Mutations in a minibinder against a tenebrionid UMP-CMP kinase

The target was UMP-CMP kinase from Tenebrionidae.

Target sequence: MGHKKVVFVLGPPGVGKGTQCRKIASYYGFVHISAGELLRRERQVRNSVHGELIDSCIKDGKIVPAEITCKLLERHMEESQQDRFLIDGFPRNLENREGWSRTIGDKVEVMFVLFIDCPVEVCIERCLNRGAAAGSGRFDDTIEVIEKRVATHLKETQPTVDYYRELNLLRVVDGNKSEDAVFEDIKLIFNDY

Starting minibinder sequence: QTEEEIEEEIKELKRALAKLRKMLAYLEEKGEDGEAIEEIWELIDWFMEELYRLEQELKPMQQ

In silico complex, binder last:
Amino acid sequence: MGHKKVVFVLGPPGVGKGTQCRKIASYYGFVHISAGELLRRERQVRNSVHGELIDSCIKDGKIVPAEITCKLLERHMEESQQDRFLIDGFPRNLENREGWSRTIGDKVEVMFVLFIDCPVEVCIERCLNRGAAAGSGRFDDTIEVIEKRVATHLKETQPTVDYYRELNLLRVVDGNKSEDAVFEDIKLIFNDY
Amino acid sequence: QTEEEIEEEIKELKRALAKLRKMLAYLEEKGEDGEAIEEIWELIDWFMEELYRLEQELKPMQQ
Repeated sequence: MGHKKVVFVLGPPGVGKGTQCRKIASYYGFVHISAGELLRRERQVRNSVHGELIDSCIKDGKIVPAEITCKLLERHMEESQQDRFLIDGFPRNLENREGWSRTIGDKVEVMFVLFIDCPVEVCIERCLNRGAAAGSGRFDDTIEVIEKRVATHLKETQPTVDYYRELNLLRVVDGNKSEDAVFEDIKLIFNDY
Repeated sequence: QTEEEIEEEIKELKRALAKLRKMLAYLEEKGEDGEAIEEIWELIDWFMEELYRLEQELKPMQQ
């Protein structure tokens, strides 16, 4: 673990974090880890203690504790032959940051935090239009509610973004561009590391 | 007033979640692109987190 390095990749749902992470991984040799996908996959593992805990939280209407997420991230990084990781969708709040500090801490270097910025309306329209092609009118009212809720949730994540900005670890790109244009901006950042 | 506002937000979230889960089920059944599925899951995750927070705020107010 002592030589492992991470970049946290953040941004609103629909901004294309997964797509950009895959491009970065291919171009620079990072290993992409989606925190959400990691949790969902663990639930499918037979006899997983962590999977059973995740299922219990969901059944009880509770949030998965950051410690579980961090233990799965640590295990994944420890098992990898590679030394550089993109962690997509984590951390999003103070509990996540504190869980990282307690579980992983100094074992891994945080290189920087990439925030892919995009207006919520653009992100949600991208995200939902692909799935709503057969029933596009079904989402007219729901889209505005979804946009409002995402905007509200982003305000709740702002302290995490501010935290990394104060540490001079935050790097922001404009996500309101084509996939290729966003990746060109990302390359300008990653080429300095 | 504030309790009523929280209850209304919870109802809105539950309605949005129901529609997102239907879209997710449709995409999974059709074997759609994993990126689209992951984006819908991320929305669900965000909304579940907000729903939990609102429910925790509401409980003390109803006593």

Every structure here was predicted, and every effect reflects how a model scored the interface, with nothing measured.

The first mutant changed tryptophan 41 to phenylalanine and leucine 43 to isoleucine, and predicted binding was unchanged. The smaller ring still lay against the target's Arg40, while Ile43 kept the target's Pro13 and traded Cys127 for Ile124. Similar side chains were doing similar jobs, and the starting design remained the parent.

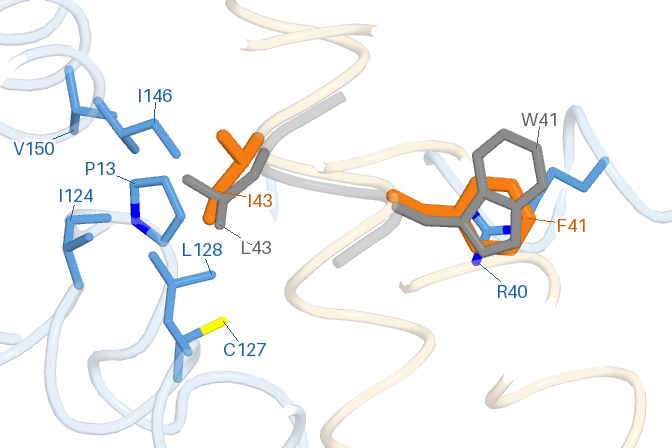
Leucine 43 to isoleucine and tryptophan 41 to phenylalanine near the target's Pro13, Arg40, Ile124 and Cys127, with old side chains gray, new ones orange and target residues blue. Each close-up shows one of several predicted models, with close polar atoms joined by dashes; the text goes by what most predictions agree on, which may be fewer bonds.

With methionine 23 to arginine and tryptophan 46 to isoleucine, the modelled interaction got stronger. In the first helix, Met23 had simply rested on the target's Leu128. Arg23 hydrogen-bonded to the target's Ser136 and the backbone of Leu128 and Gly137, and lay against Phe139; its long, donor-rich side chain plausibly suited that loop. In the second helix, Ile46 kept only the target's Pro13 and His153 from the tryptophan's broad patch. Neither mutation was tested alone, and both passed into the new parent.

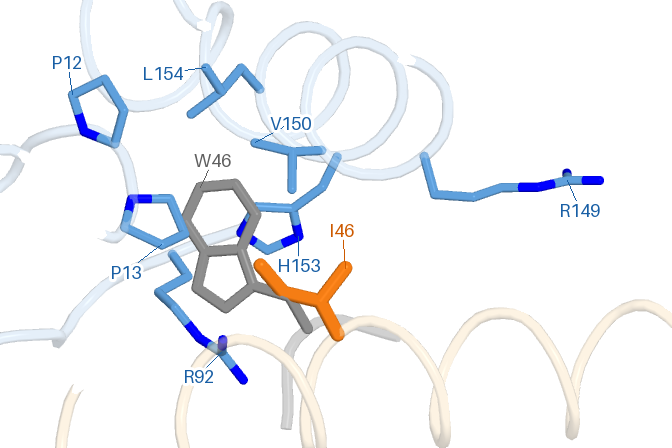
Tryptophan 46 to isoleucine, with the target's Pro12, Pro13, Arg92, Val150 and His153.

Lysine 19 to leucine with tyrosine 26 to tryptophan scored level with that parent and was not kept. Leu19 still touched the target's Phe139 and Thr142 but could not hydrogen-bond to the threonine. Trp26 stayed on the target's Ser136 and exchanged Gly135 for Ala132. Extra hydrophobic surface along this loop brought no evident benefit.

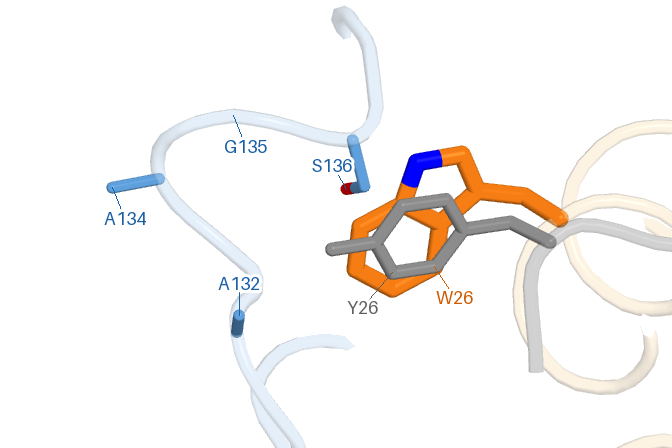
Tyrosine 26 to tryptophan beside the target's Ala132, Gly135 and Ser136.

Arginine 23 to tyrosine and glutamate 35 to glutamine also left predicted affinity where it was, so the parent stood. Tyr23 replaced the arginine's hydrogen bonds with packing against the target's Leu128, Arg138 and Phe139. Gln35 lost the hydrogen bonds to the target's Thr19 and the salt bridge to Arg22. Aromatic packing may have offset these polar losses.

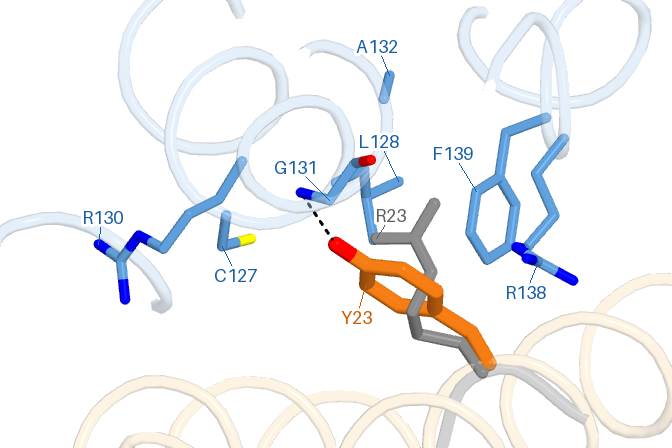
Arginine 23 to tyrosine among the target's Leu128, Arg138 and Phe139.

When glutamate 12 to tryptophan was paired with tyrosine 52 to phenylalanine, predicted binding was reduced. Trp12 covered the target's Val145, Ile146 and Arg149, but gave up the salt bridge to that arginine. Phe52 kept the target's Ile63 while losing Gly61 and Lys62. Removing polar groups beside charged residues may have been costly, and both mutations were dropped.

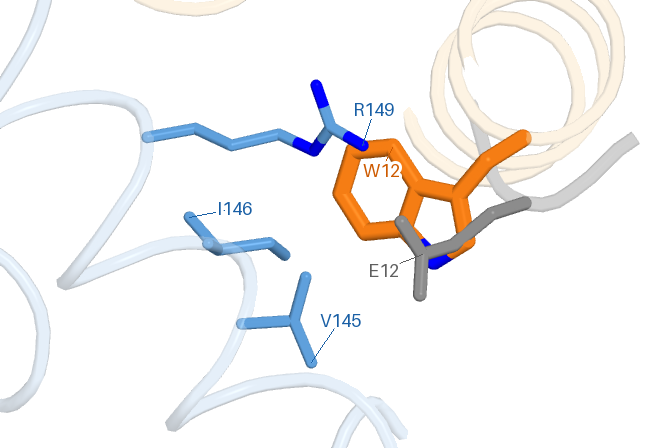
Glutamate 12 to tryptophan beside the target's Val145, Ile146 and Arg149.

The next mutant carried tyrosine 26 to glutamate, tryptophan 41 to glutamine and glutamate 49 to glutamine, and it scored above the parent. Glu26 exchanged packing on the target's Gly135 and Ser136 for a hydrogen bond to the Gly137 backbone. Gln41 lay against the target's Arg40 as the tryptophan had, and Gln49 stayed on Ile63 but lost its salt bridge to Arg92. Polar side chains may have suited these sites, though the contacts did not clearly explain the gain. All three were carried forward.

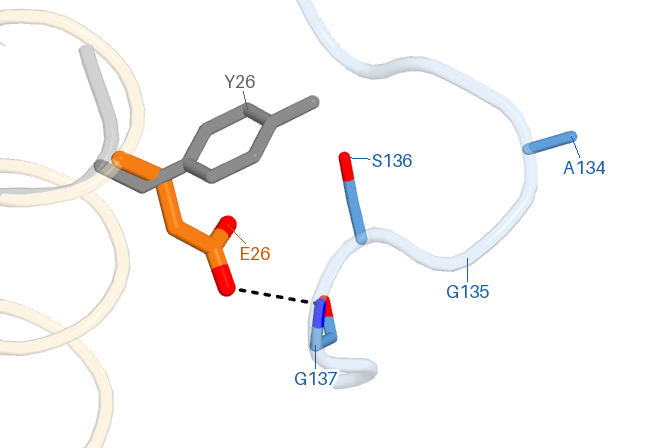
Tyrosine 26 to glutamate next to the target's Gly135, Ser136 and Gly137.

Predicted affinity decreased with glutamate 35 to tryptophan and alanine 36 to glutamate, and the pair was discarded. Trp35 reached the target's His32 but lost the bond to the Thr19 backbone and the bridge to Arg22. Glu36 only grazed the target's Arg130, where the alanine had packed. The binder's Arg23 and Glu26 also lost their bonds to the target's backbone, suggesting that the added bulk disturbed the fit more widely.

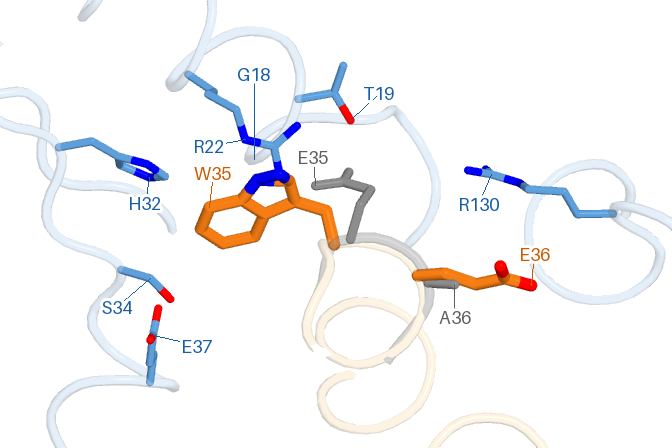
Glutamate 35 to tryptophan and alanine 36 to glutamate, with the target's Thr19, Arg22, His32 and Arg130.

Phenylalanine 47 to leucine and arginine 53 to lysine together improved predicted binding. Phe47 had touched the target's Val145, Ile146 and Arg149, whereas Leu47 met only Arg149; the binder's Ala16 now reached Ile146, and its Ile46 reached Val150. Arg53 had sat near the target's like-charged Arg149, while Lys53 formed a salt bridge with Glu156. Closer helix packing, better charge pairing or both could have helped, even though the binder's Glu12 lost its salt bridge and Glu26 its hydrogen bond. This mutant became the parent.

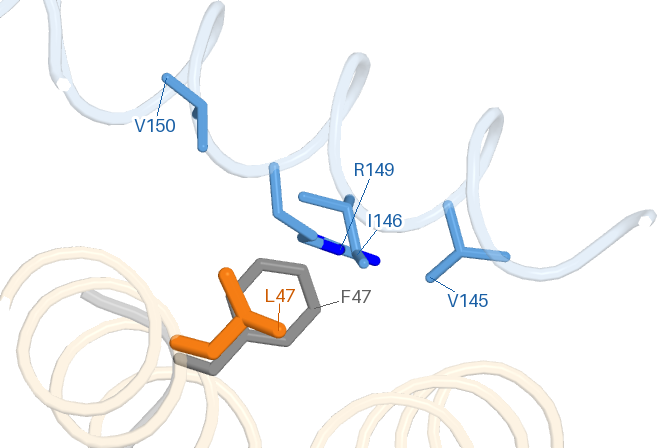
Phenylalanine 47 to leucine facing the target's Val145, Ile146, Arg149 and Val150.

Leucine 27 to asparagine with glutamate 35 to arginine made no real difference to the modelled interaction and was set aside. Asn27 scarcely reached the target's Gly131, where the leucine had rested. Arg35 lost the bonds to the target's Thr19 and Arg22 and approached the positive Arg130, but found a salt bridge with Glu179. That alternative partner may explain why a reversed charge was tolerated.

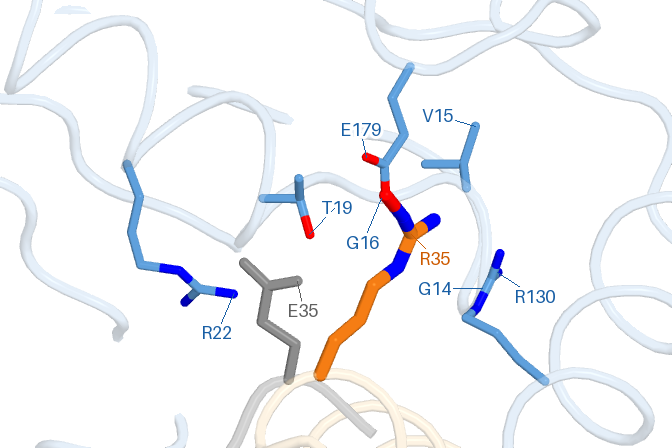
Glutamate 35 to arginine among the target's Thr19, Arg22, Arg130 and Glu179.

After glutamate 9 to serine and tyrosine 52 to aspartate, predicted binding was again unchanged, as was the parent. Ser9 held the target's Arg149 by a hydrogen bond in place of a salt bridge. Asp52 kept the contacts with the target's Gly61 and Lys62 and added a bridge to the lysine. One charge pair may have compensated for the other.

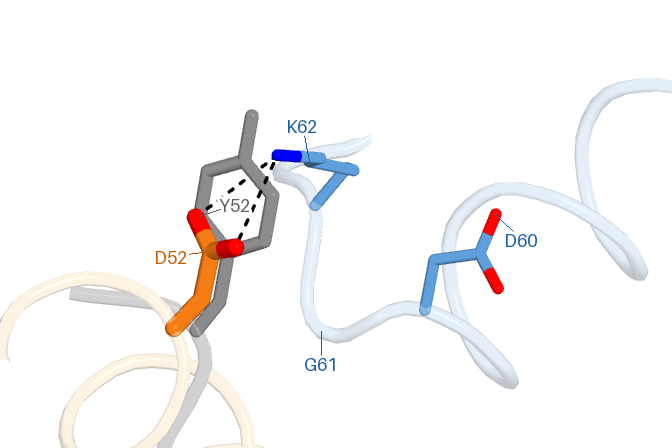
Tyrosine 52 to aspartate beside the target's Gly61 and Lys62.

A mutant with glutamate 26 to arginine and isoleucine 46 to glutamate scored below the parent and went no further. Position 26 only brushed the target's loop with either side chain. Glu46 gained a salt bridge to the target's Arg92 but lost Val150, and the binder's Leu43 came away from the target's Pro13. Placing a charge in this largely nonpolar patch probably cost more than the bridge returned.

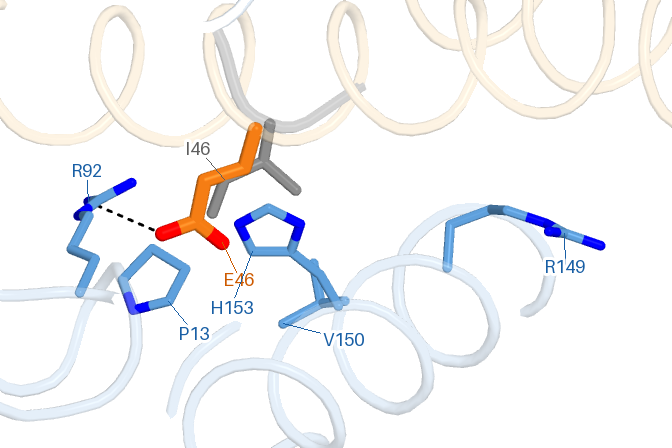
Isoleucine 46 to glutamate, with the target's Pro13, Arg92, Val150 and His153.

The modelled interaction got weaker with alanine 16 to isoleucine, isoleucine 46 to valine and glutamate 50 to aspartate, so none was retained. Ile16 added the target's Thr142 and Val145 to its contact with Ile146, but the binder's Leu20 lost its hold on that isoleucine. Val46 touched only the target's His153, and Asp50 preserved the bridge to Arg149. The larger residue at 16 may have propped the helices apart, though it was never tested alone.

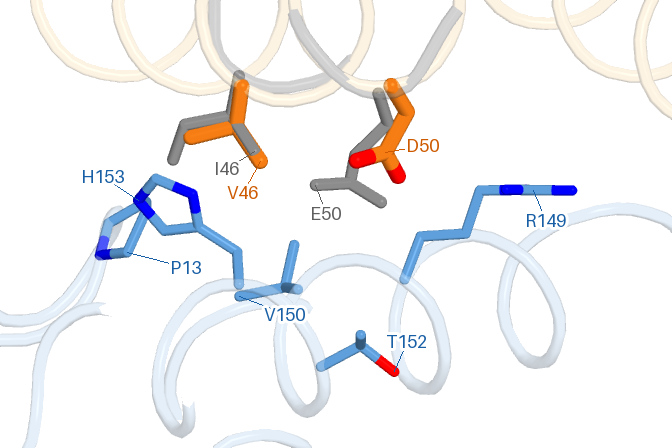
Isoleucine 46 to valine and glutamate 50 to aspartate near the target's Pro13, Arg149, Val150 and His153.

Arginine 23 to tyrosine with isoleucine 46 to tryptophan left predicted affinity steady and was not adopted. Tyr23 gave up the backbone hydrogen bonds and lay on the target's Arg138 and Phe139. Trp46 recovered the target's Pro12, Arg92 and Leu154. The wider contact brought no net gain, but it cautioned against assuming that the original tryptophan had been a liability.

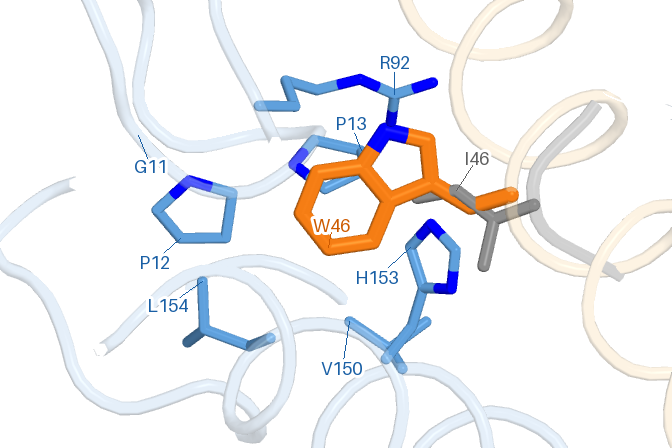
Isoleucine 46 to tryptophan among the target's Pro12, Pro13, Arg92, Val150, His153 and Leu154.

Lysine 22 to aspartate, glutamate 35 to glutamine and glutamate 39 to aspartate scored alongside the parent, which stayed in place. Lys22 had no lasting contact, and Asp22 just skimmed the target's Arg138. Gln35 lost the bridge to the target's Arg22 but kept both hydrogen bonds to Thr19. Asp39 moved from the target's Gly14 to Cys127 while still pairing with Arg130. Most of the polar contacts at these positions survived, which may account for the tie.

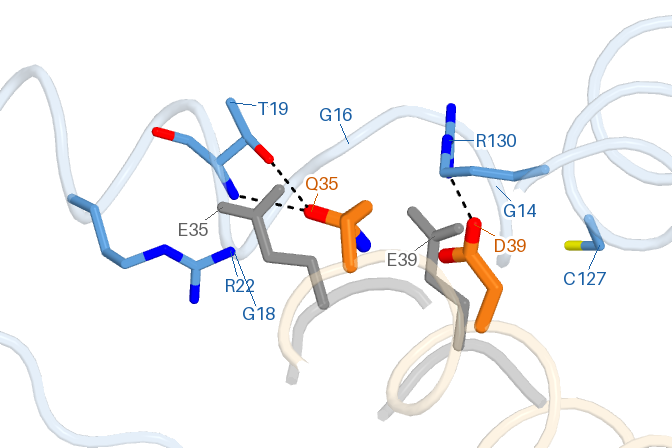
Glutamate 35 to glutamine and glutamate 39 to aspartate, with the target's Thr19, Arg22, Cys127 and Arg130.

Predicted binding neither rose nor fell with glutamate 42 to lysine and isoleucine 46 to valine, and the parent was retained. Glu42 had bridged to the target's Lys17; Lys42 faced that like charge but paired with Asp88, apparently another compensated reversal. Val46 kept the target's Pro13 and His153 and lost Val150. Valine was thus tolerable here, making it a doubtful sole cause of the earlier decrease.

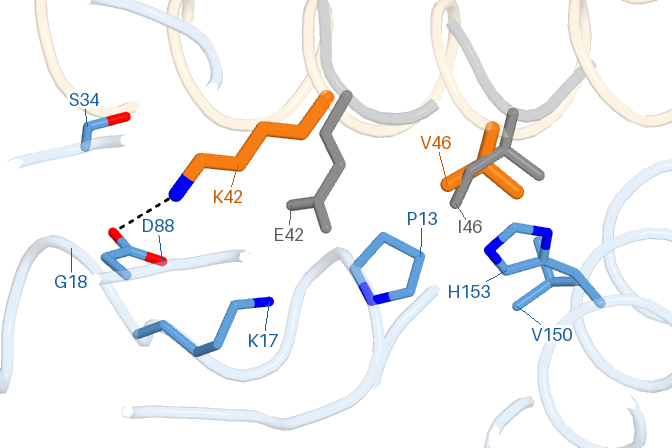
Isoleucine 46 to valine and glutamate 42 to lysine, with the target's Pro13, Lys17, Asp88, Val150 and His153.

Combining arginine 23 to tyrosine with glutamate 39 to aspartate gave no change in predicted affinity and did not displace the parent. Tyr23 traded the arginine's hydrogen bonds for one to the backbone of the target's Arg130, and packed against Ala133, Arg138 and Phe139. Asp39 again held the bridge to the target's Arg130. Both replacements seemed able to fill their predecessors' roles.

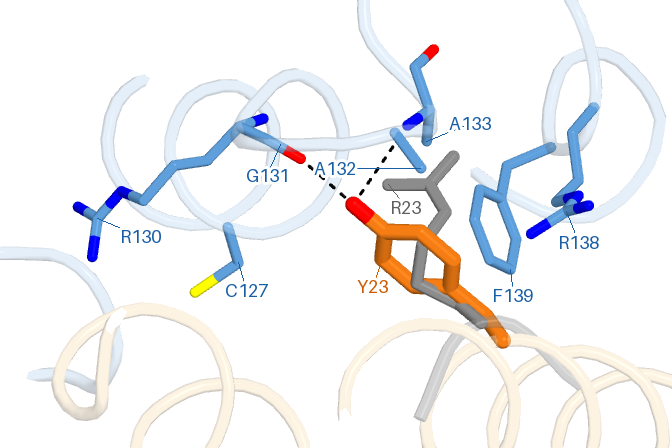
Arginine 23 to tyrosine beside the target's Arg130, Ala133, Arg138 and Phe139.

The best design was therefore the parent that emerged from the eighth mutant, carrying Arg23, Glu26, Gln41, Ile46, Leu47, Gln49 and Lys53. It scored far above the start, and its interface was predicted with confidence.

Final sequence: QTEEEIEEEIKELKRALAKLRKRLAELEEKGEDGEAIEEIQELIDILMQELYKLEQELKPMQQ

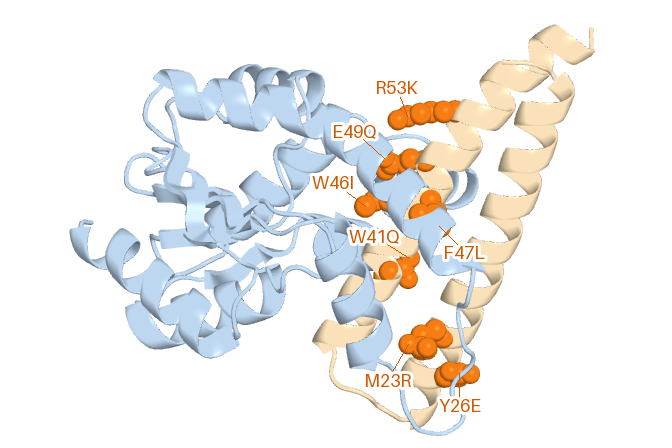
The whole final complex, with the target pale blue, the binder pale orange and side chains that differ from the start as orange spheres.

Since mutations always came in groups, the lessons for single positions were inferences. On the first helix, the predictions favored a long side chain at 23, arginine or tyrosine, to meet the target's loop around Phe139. They also favored a small residue at 16, letting the binder's Leu20 reach the target's Ile146. On the second helix they favored nonpolar residues at 43 and 46 against the target's Pro13, with 46 also meeting His153, and leucine at 47 together with lysine at 53, near the target's Arg149 and Glu156 respectively.

Around that core, the preferred design placed acids at 9 and 50 for the target's Arg149, at 39 for Arg130 and at 45 for Arg40. Positions 26 and 41 needed no aromatic ring, and 35 and 42 accepted either charge when a partner was within reach. The predictions argued against a charge at 46 and against added bulk at 12, 16, 35 or 36, all of which appeared in mutants that scored below their parents even while making new contacts.